# Shaping a minibinder against a GNAT acetyltransferase

A tryptophan sits in a helix at this binding site, with leucines nearby and a neighbouring strand that carries a run of phenylalanines. The target is a GNAT family acetyltransferase from Tepidiforma, possibly one domain of it, and the binder is a 66-residue miniprotein. All structures and binding outcomes here come from computation, not measurement.

Target sequence: MFFFRQLAAEDVDQARDLVTRVYTEMFGPGVVARWHADIRNMESEYLGSDRQAGFVALDNARVIGFIAIRHRSPQSGPLAGRYDRAATCELGRLAVEPAFRRRGIALQLVELARLWAGGRYRVISLHTDDTNHAALALWRRLCVEVLAHEGTVYFELPLDRPVTVMPAPEPRP

Starting binder: GLVQARVFFVLSDGRVVLIVLDKPPEMSDEEFRQVVADVSKKFIEDVRRESGLRAYVVDIREIPEQ

Predicted starting complex, target first:
Amino acid sequence: MFFFRQLAAEDVDQARDLVTRVYTEMFGPGVVARWHADIRNMESEYLGSDRQAGFVALDNARVIGFIAIRHRSPQSGPLAGRYDRAATCELGRLAVEPAFRRRGIALQLVELARLWAGGRYRVISLHTDDTNHAALALWRRLCVEVLAHEGTVYFELPLDRPVTVMPAPEPRP
Amino acid sequence: GLVQARVFFVLSDGRVVLIVLDKPPEMSDEEFRQVVADVSKKFIEDVRRESGLRAYVVDIREIPEQ
């Protein structure tokens, strides 16, 4: 049984370690230190905001997957100005523990993030390098490809039709 | 028969949770649906007890054999 939820304070050290290890594997050492301030500062970025969230996959208490929603839109490049900033988020920071890959964890993290975003945003934007073939395969399956430009492929993840959340009274003990 | 169920929750503070259950091959689909219901009930009760929040099931996806 895998459990998926929003990042909590007790998850932060494991989540940072996971993302750092996965990103070091993909991009080489020091990449998180130079480029990923949100991973270094997960507490303030994801626990201190109502517009941004981290999400974890758990095997018991072990963090085995991570994804993030950031309140941002493309600020430069071919999509600058395309989206309303207030209604746009960016999906990213996908990391899955290597031993747990190919078990649908990435898809399930995306689905949870999409559910959360659907009540908060009108657009989910994302991008990846055109050399990241595993990510491209995933995103081409789940997303609308918007364009490719200078080694980057840009996507929109469709928001599911809003689920009307009708508060059903639970029996009280 | 079924191989998996995915249960999506929204909490009263707007947080989201997903529980994924794999069906053991020896279990019937009917038995599995009961396990899914029991796990979902337990989760809702645990959230209320541990945090005072309410949890609502907003989607259940049953995954059949391919």

The binder's second strand pairs with the target's first, through backbone hydrogen bonds from binder L18 to target F4 and from binder V20 to target F2. Alongside lies the target helix bearing Q108, E111, L112, L115 and W116. Each step makes swaps in the binder and is compared with the reference, the best design so far.

## The helix face and the start of strand 2

Problem 1. What does F8->W, in the binder's first strand, do to the starting design?

Solution. The modelled interaction gets stronger. F8 rests against target E111 and L115, while W8 keeps these contacts and also reaches L112. The larger ring plausibly covers more of the helix's hydrophobic surface, although the pose also shifts. This design becomes the reference.

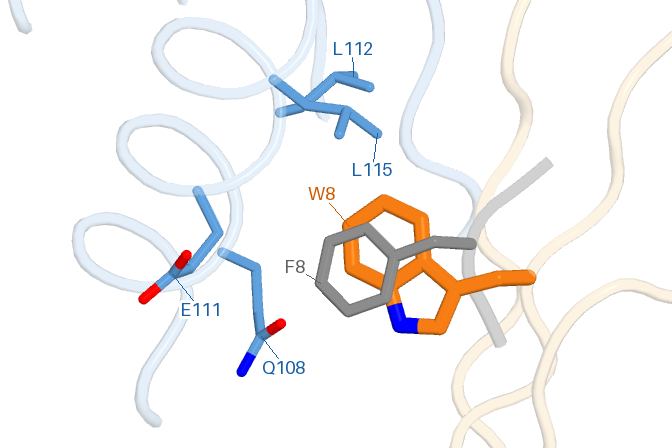
F8->W beside target Q108, E111, L112 and L115, with the old side chain gray, the new one orange and target residues blue. Dashes in these pictures mark polar contacts in a single prediction; the text goes by what most predictions agree on, which may be fewer bonds.

Problem 2. How does the binder respond to R15->Q with V17->M, both in strand 2?

Solution. Predicted binding is about the same. R15 only grazes target Q6, and Q15 has no lasting contact. V17 brushes target F3, F4 and R5, whereas M17 settles against R5. Trading such marginal contacts seems to matter little, and the reference stays.

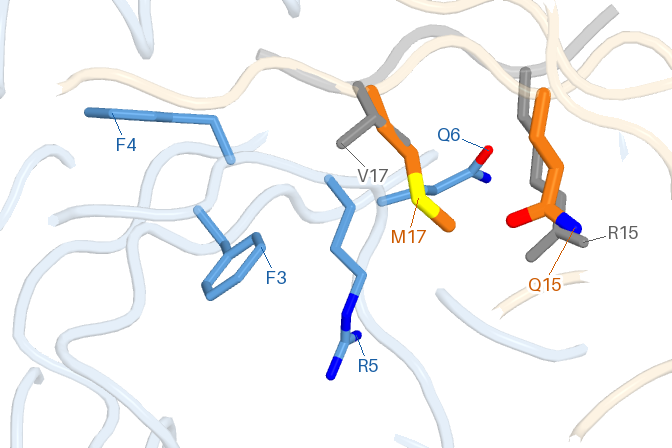
R15->Q and V17->M with target F3, F4, R5 and Q6.

Problem 3. What follows from V16->T in the same strand?

Solution. The modelled interface deteriorates sharply, and no reliable pose remains. V16 lies against target L112. Threonine has nearly the same shape but replaces a methyl with a hydroxyl, which is probably costly to bury beside a leucine. V16 is kept.

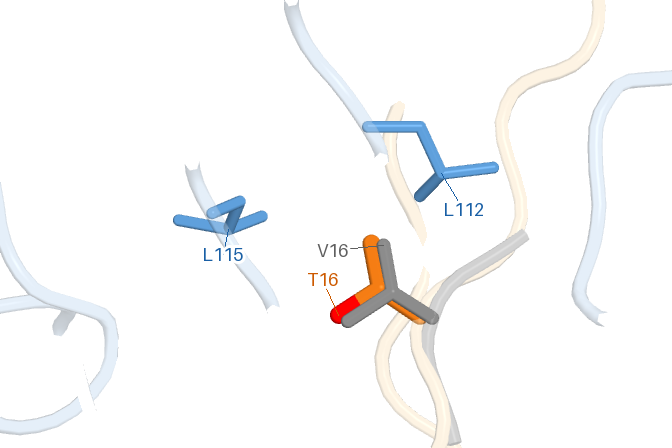
V16->T near target L112 and L115.

## Along the paired strands

Problem 4. What is the effect of L18->S and L21->I together in strand 2?

Solution. Predicted binding is much weaker, and the binder cannot be placed with confidence. In the reference, the L18 side chain contacts target F4 and Q108, and L21 touches target M1. Serine would remove most of the packing at 18, but isoleucine also changes the shape at 21, so either may be responsible. Both are discarded.

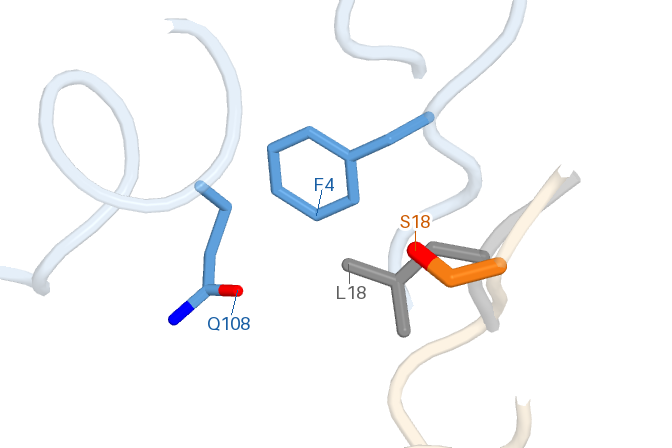
L18->S beside target F4 and Q108.

Problem 5. Staying on this strand, what about I19->V with D22->L?

Solution. The pair is predicted to weaken binding greatly, leaving the pose uncertain. I19 lies on target M1 and F3, and D22 just reaches target R103. Valine shortens a hydrophobic contact while leucine removes a negative charge near an arginine. Their effects cannot be separated, and the reference stands.

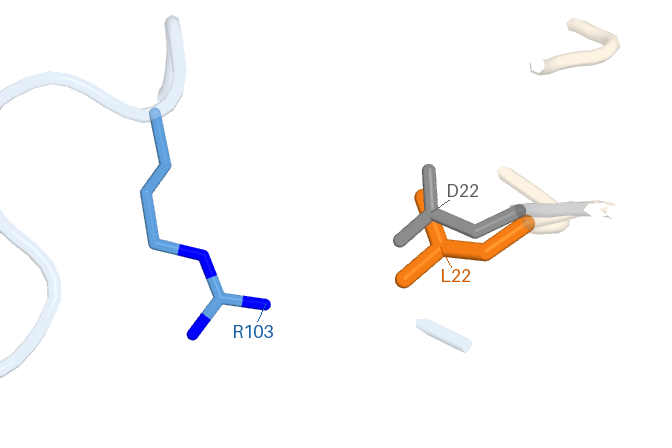
D22->L near target R103.

Problem 6. How does R6->L in strand 1 fare alongside L21->V in strand 2?

Solution. The modelled interaction gets far weaker, with no dependable arrangement of the chains. R6 leans on target Q108, and L21 on target M1. Leucine cannot hydrogen bond to a glutamine side chain, and valine may fall short of the methionine, but neither swap is isolated. Neither is kept.

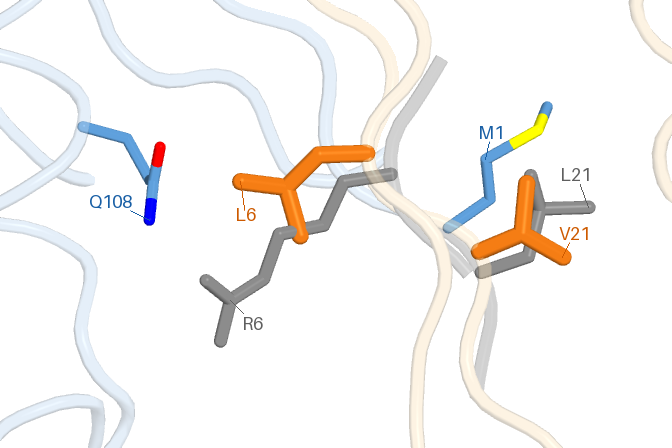
R6->L and L21->V with target M1 and Q108.

Problem 7. What happens in strand 2 with L18->F and L21->F?

Solution. Predicted binding is far weaker, and no convincing pose emerges. The reference leucines contact target F4 and Q108 from position 18 and M1 from position 21. Phenylalanine is also hydrophobic, so the trouble may lie in fitting a rigid ring at either place. The leucines remain.

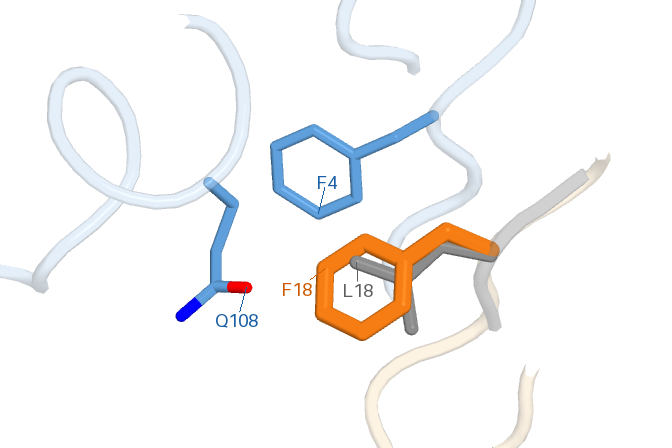
L18->F beside target F4 and Q108.

## The rim and the target's first strand

Problem 8. What does Y56->V do in the binder's third strand?

Solution. The modelled interface deteriorates badly, and the binder's position becomes unclear. Y56 rests on R172 in the target's tail. An aromatic ring can lie flat against an arginine as valine cannot, though the tyrosine might also support the binder's own fold. Y56 stays.

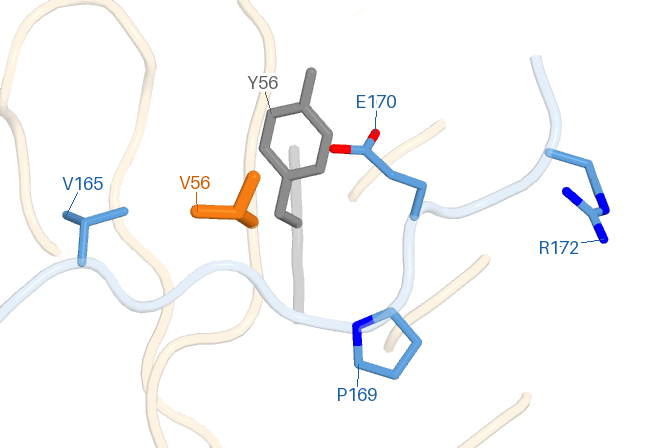
Y56->V with target V165, P169, E170 and R172.

Problem 9. Back in strand 2, what comes of R15->W?

Solution. It is predicted to weaken binding severely, and no trustworthy pose is found. R15 has only a glancing contact with target Q6, which does not explain so large a loss. Since glutamine is tolerated in step 2, the bulky ring is a likelier cause than the missing charge. The swap is dropped.

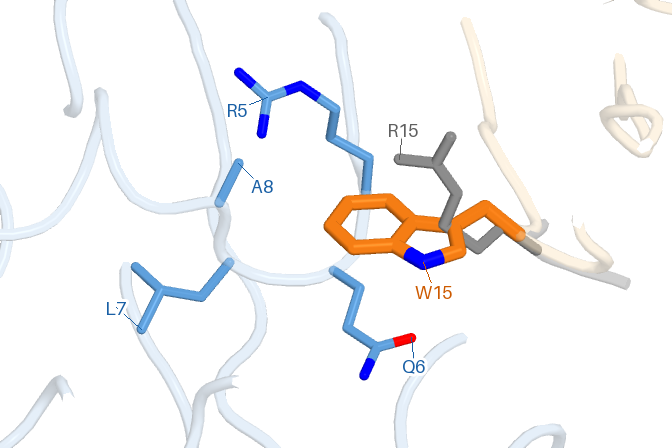
R15->W near target R5, Q6, L7 and A8.

Problem 10. How does I19->F, further along the strand, compare with the reference?

Solution. Predicted binding is much weaker, without a settled pose. I19 sits against target M1 and F3. A ring might seem a natural partner for F3, but the compact, branched isoleucine, which also favors strand structure, apparently fits better. The reference is unchanged.

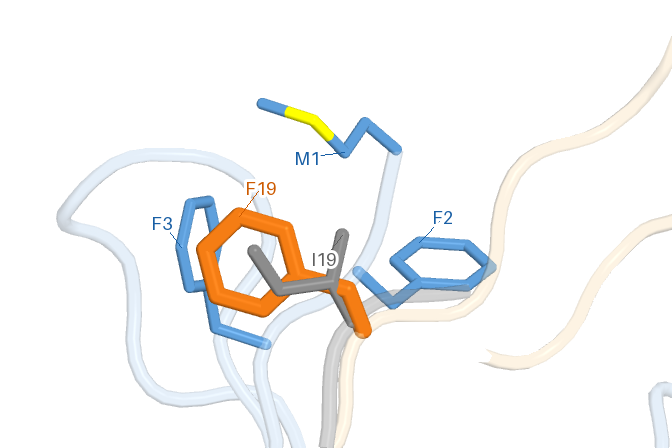
I19->F beside target M1, F2 and F3.

Problem 11. What results from L18->R in strand 2 with V58->F in strand 3?

Solution. The modelled interaction gets much weaker, and the complex has no reliable geometry. L18 contacts target F4 and Q108, while V58 touches target M166. Arginine would bring a charge into a largely nonpolar spot, and phenylalanine could crowd the tail. Either might account for the loss, and both are set aside.

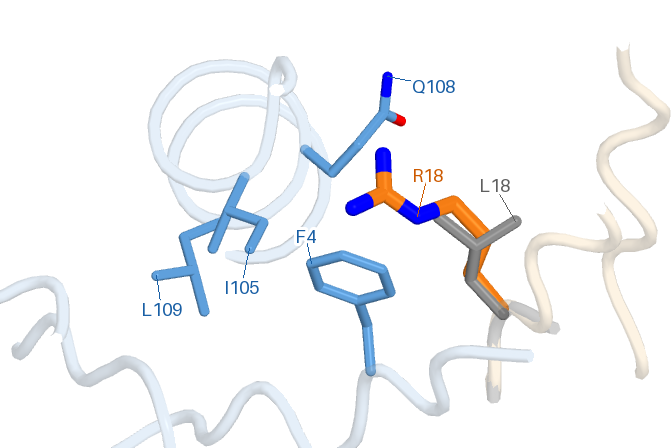
L18->R with target F4, I105, Q108 and L109.

Problem 12. What is the outcome of I19->W in strand 2?

Solution. The modelled interface deteriorates greatly, leaving no credible pose in place of the one where I19 meets target M1 and F3. Both aromatic residues tried alone here lose heavily, suggesting that this spot needs a particular shape more than extra hydrophobic surface. I19 is retained.

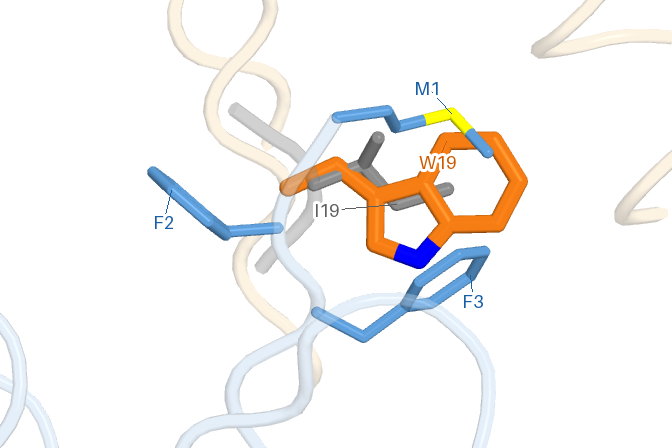
I19->W beside target M1, F2 and F3.

## Around Q108 and the nearby loops

Problem 13. What does D22->R do at the far end of strand 2?

Solution. Predicted binding is far weaker, and the pose is undetermined. D22 only skims target R103, but charges act at a distance, so an arginine here could be repelled. Losing a favorable negative charge would also fit the leucine variant in step 5. D22 stays.

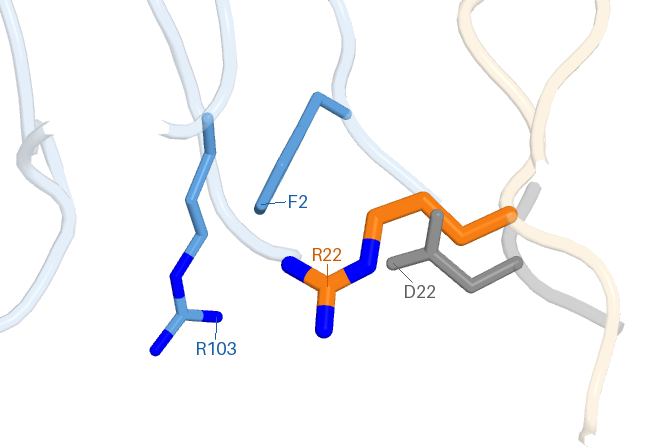
D22->R near target F2 and R103.

Problem 14. What does R6->E do in strand 1?

Solution. The modelled interaction gets much stronger. R6 merely leans on target Q108, whereas E6 hydrogen bonds to Q108 and T164 and also packs against T164. Elsewhere, binder Q4 gains a hydrogen bond to Q108, V20 packs on Q108, and R61 forms a salt bridge with target E111.

The shorter, hydrogen-bond-accepting glutamate seems to suit this polar patch, offering something the leucine of step 6 cannot. This design, carrying W8 and E6, becomes the reference.

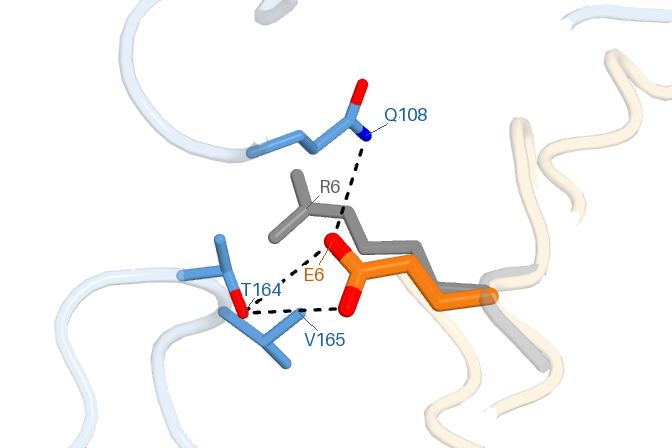
R6->E with target Q108, T164 and V165.

Problem 15. How do D22->G in strand 2 and I63->L in strand 3 fare together?

Solution. They are predicted to weaken binding greatly. In the current reference, D22 forms a salt bridge with target R103, and I63 brushes target V165. Neither replacement holds a contact. Binder Q4 also loses its hydrogen bond to Q108, and E6 loses hold of T164. The missing aspartate would fit steps 5 and 13, but I63->L may contribute. Neither swap is carried forward.

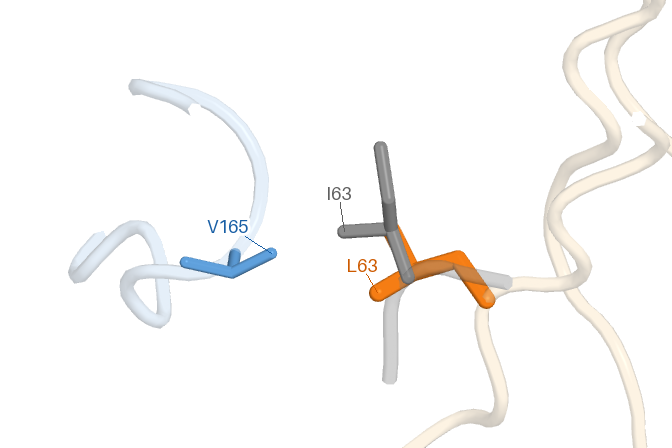
I63->L near target V165.

## Between strand and helix

Problem 16. What happens with W8->Y in strand 1 and V17->A in strand 2?

Solution. The modelled interface improves. Y8 covers target E111, L112 and L115 just as W8 does, and A17 sits against target F3, which V17 only brushes. The pose shifts: binder G14 gains a backbone hydrogen bond to target R120, V16 gains one to Q6, and R15 packs on Q6. Meanwhile, binder E6 and R61 lose their contacts with T164.

Smaller side chains may let the strand seat more closely, though neither swap can be credited alone. Both enter the reference.

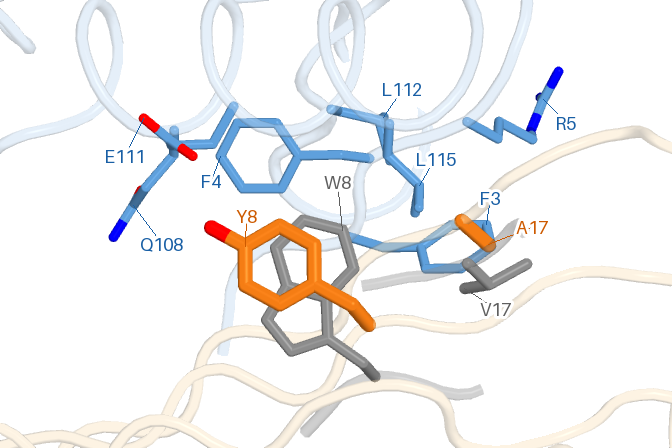
W8->Y and V17->A with target F3, F4, R5, Q108, E111, L112 and L115.

Problem 17. What is the effect of G14->W with L18->W in strand 2?

Solution. Predicted binding is much weaker, and no pose can be trusted. The G14 backbone bonds to target R120, while L18 pairs with target F4 and nestles among F4, Q108 and L112. Tryptophan could restrict the backbone at 14, overfill the space at 18, or both. The reference stands.

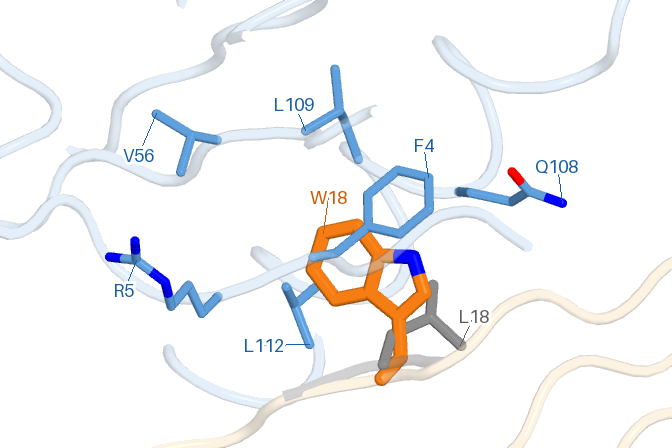
L18->W with target F4, R5, V56, Q108, L109 and L112.

## What the target wants

The best design comes from step 16 and differs from the start by R6->E, F8->Y and V17->A. Its predicted binding is much stronger, and its modelled interface is a confident one.

Final binder: GLVQAEVYFVLSDGRVALIVLDKPPEMSDEEFRQVVADVSKKFIEDVRRESGLRAYVVDIREIPEQ

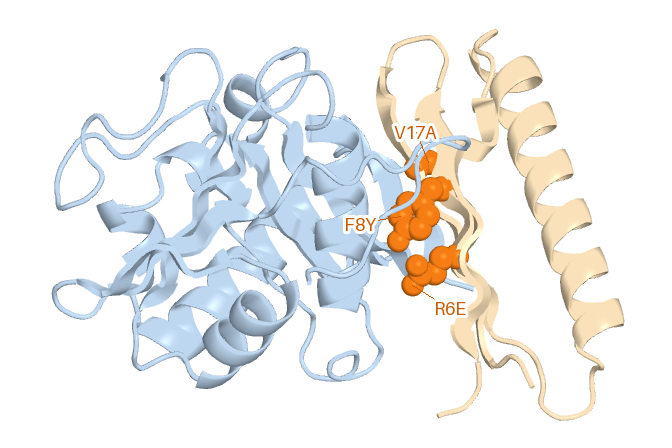
The final complex, with the target pale blue, the binder pale orange and the side chains that differ from the start as orange spheres.

The predictions favor a binder strand that pairs with target F2 and F4 and presents moderately sized aliphatic side chains. Binder V16 meets target F55, L112, L115 and W116, L18 and V20 lie against F4 and Q108, and I19 and L21 cover M1, with I19 also on F3. The evidence is clearest for V16 and I19, since L18 and L21 change only in paired swaps.

On the target helix, the models favor an aromatic residue at binder position 8, with tyrosine accompanied by a small alanine at 17. Polar partners complete the site: binder E6 and Q4 for target Q108, R61 for E111, and the G14 backbone for R120. D22 and Y56 appear worth keeping, although neither is among the final design's main contacts.

The predictions argue against a hydroxyl at binder position 16, aromatic rings at 19, tryptophan at 15, a positive charge at 22 and valine at 56.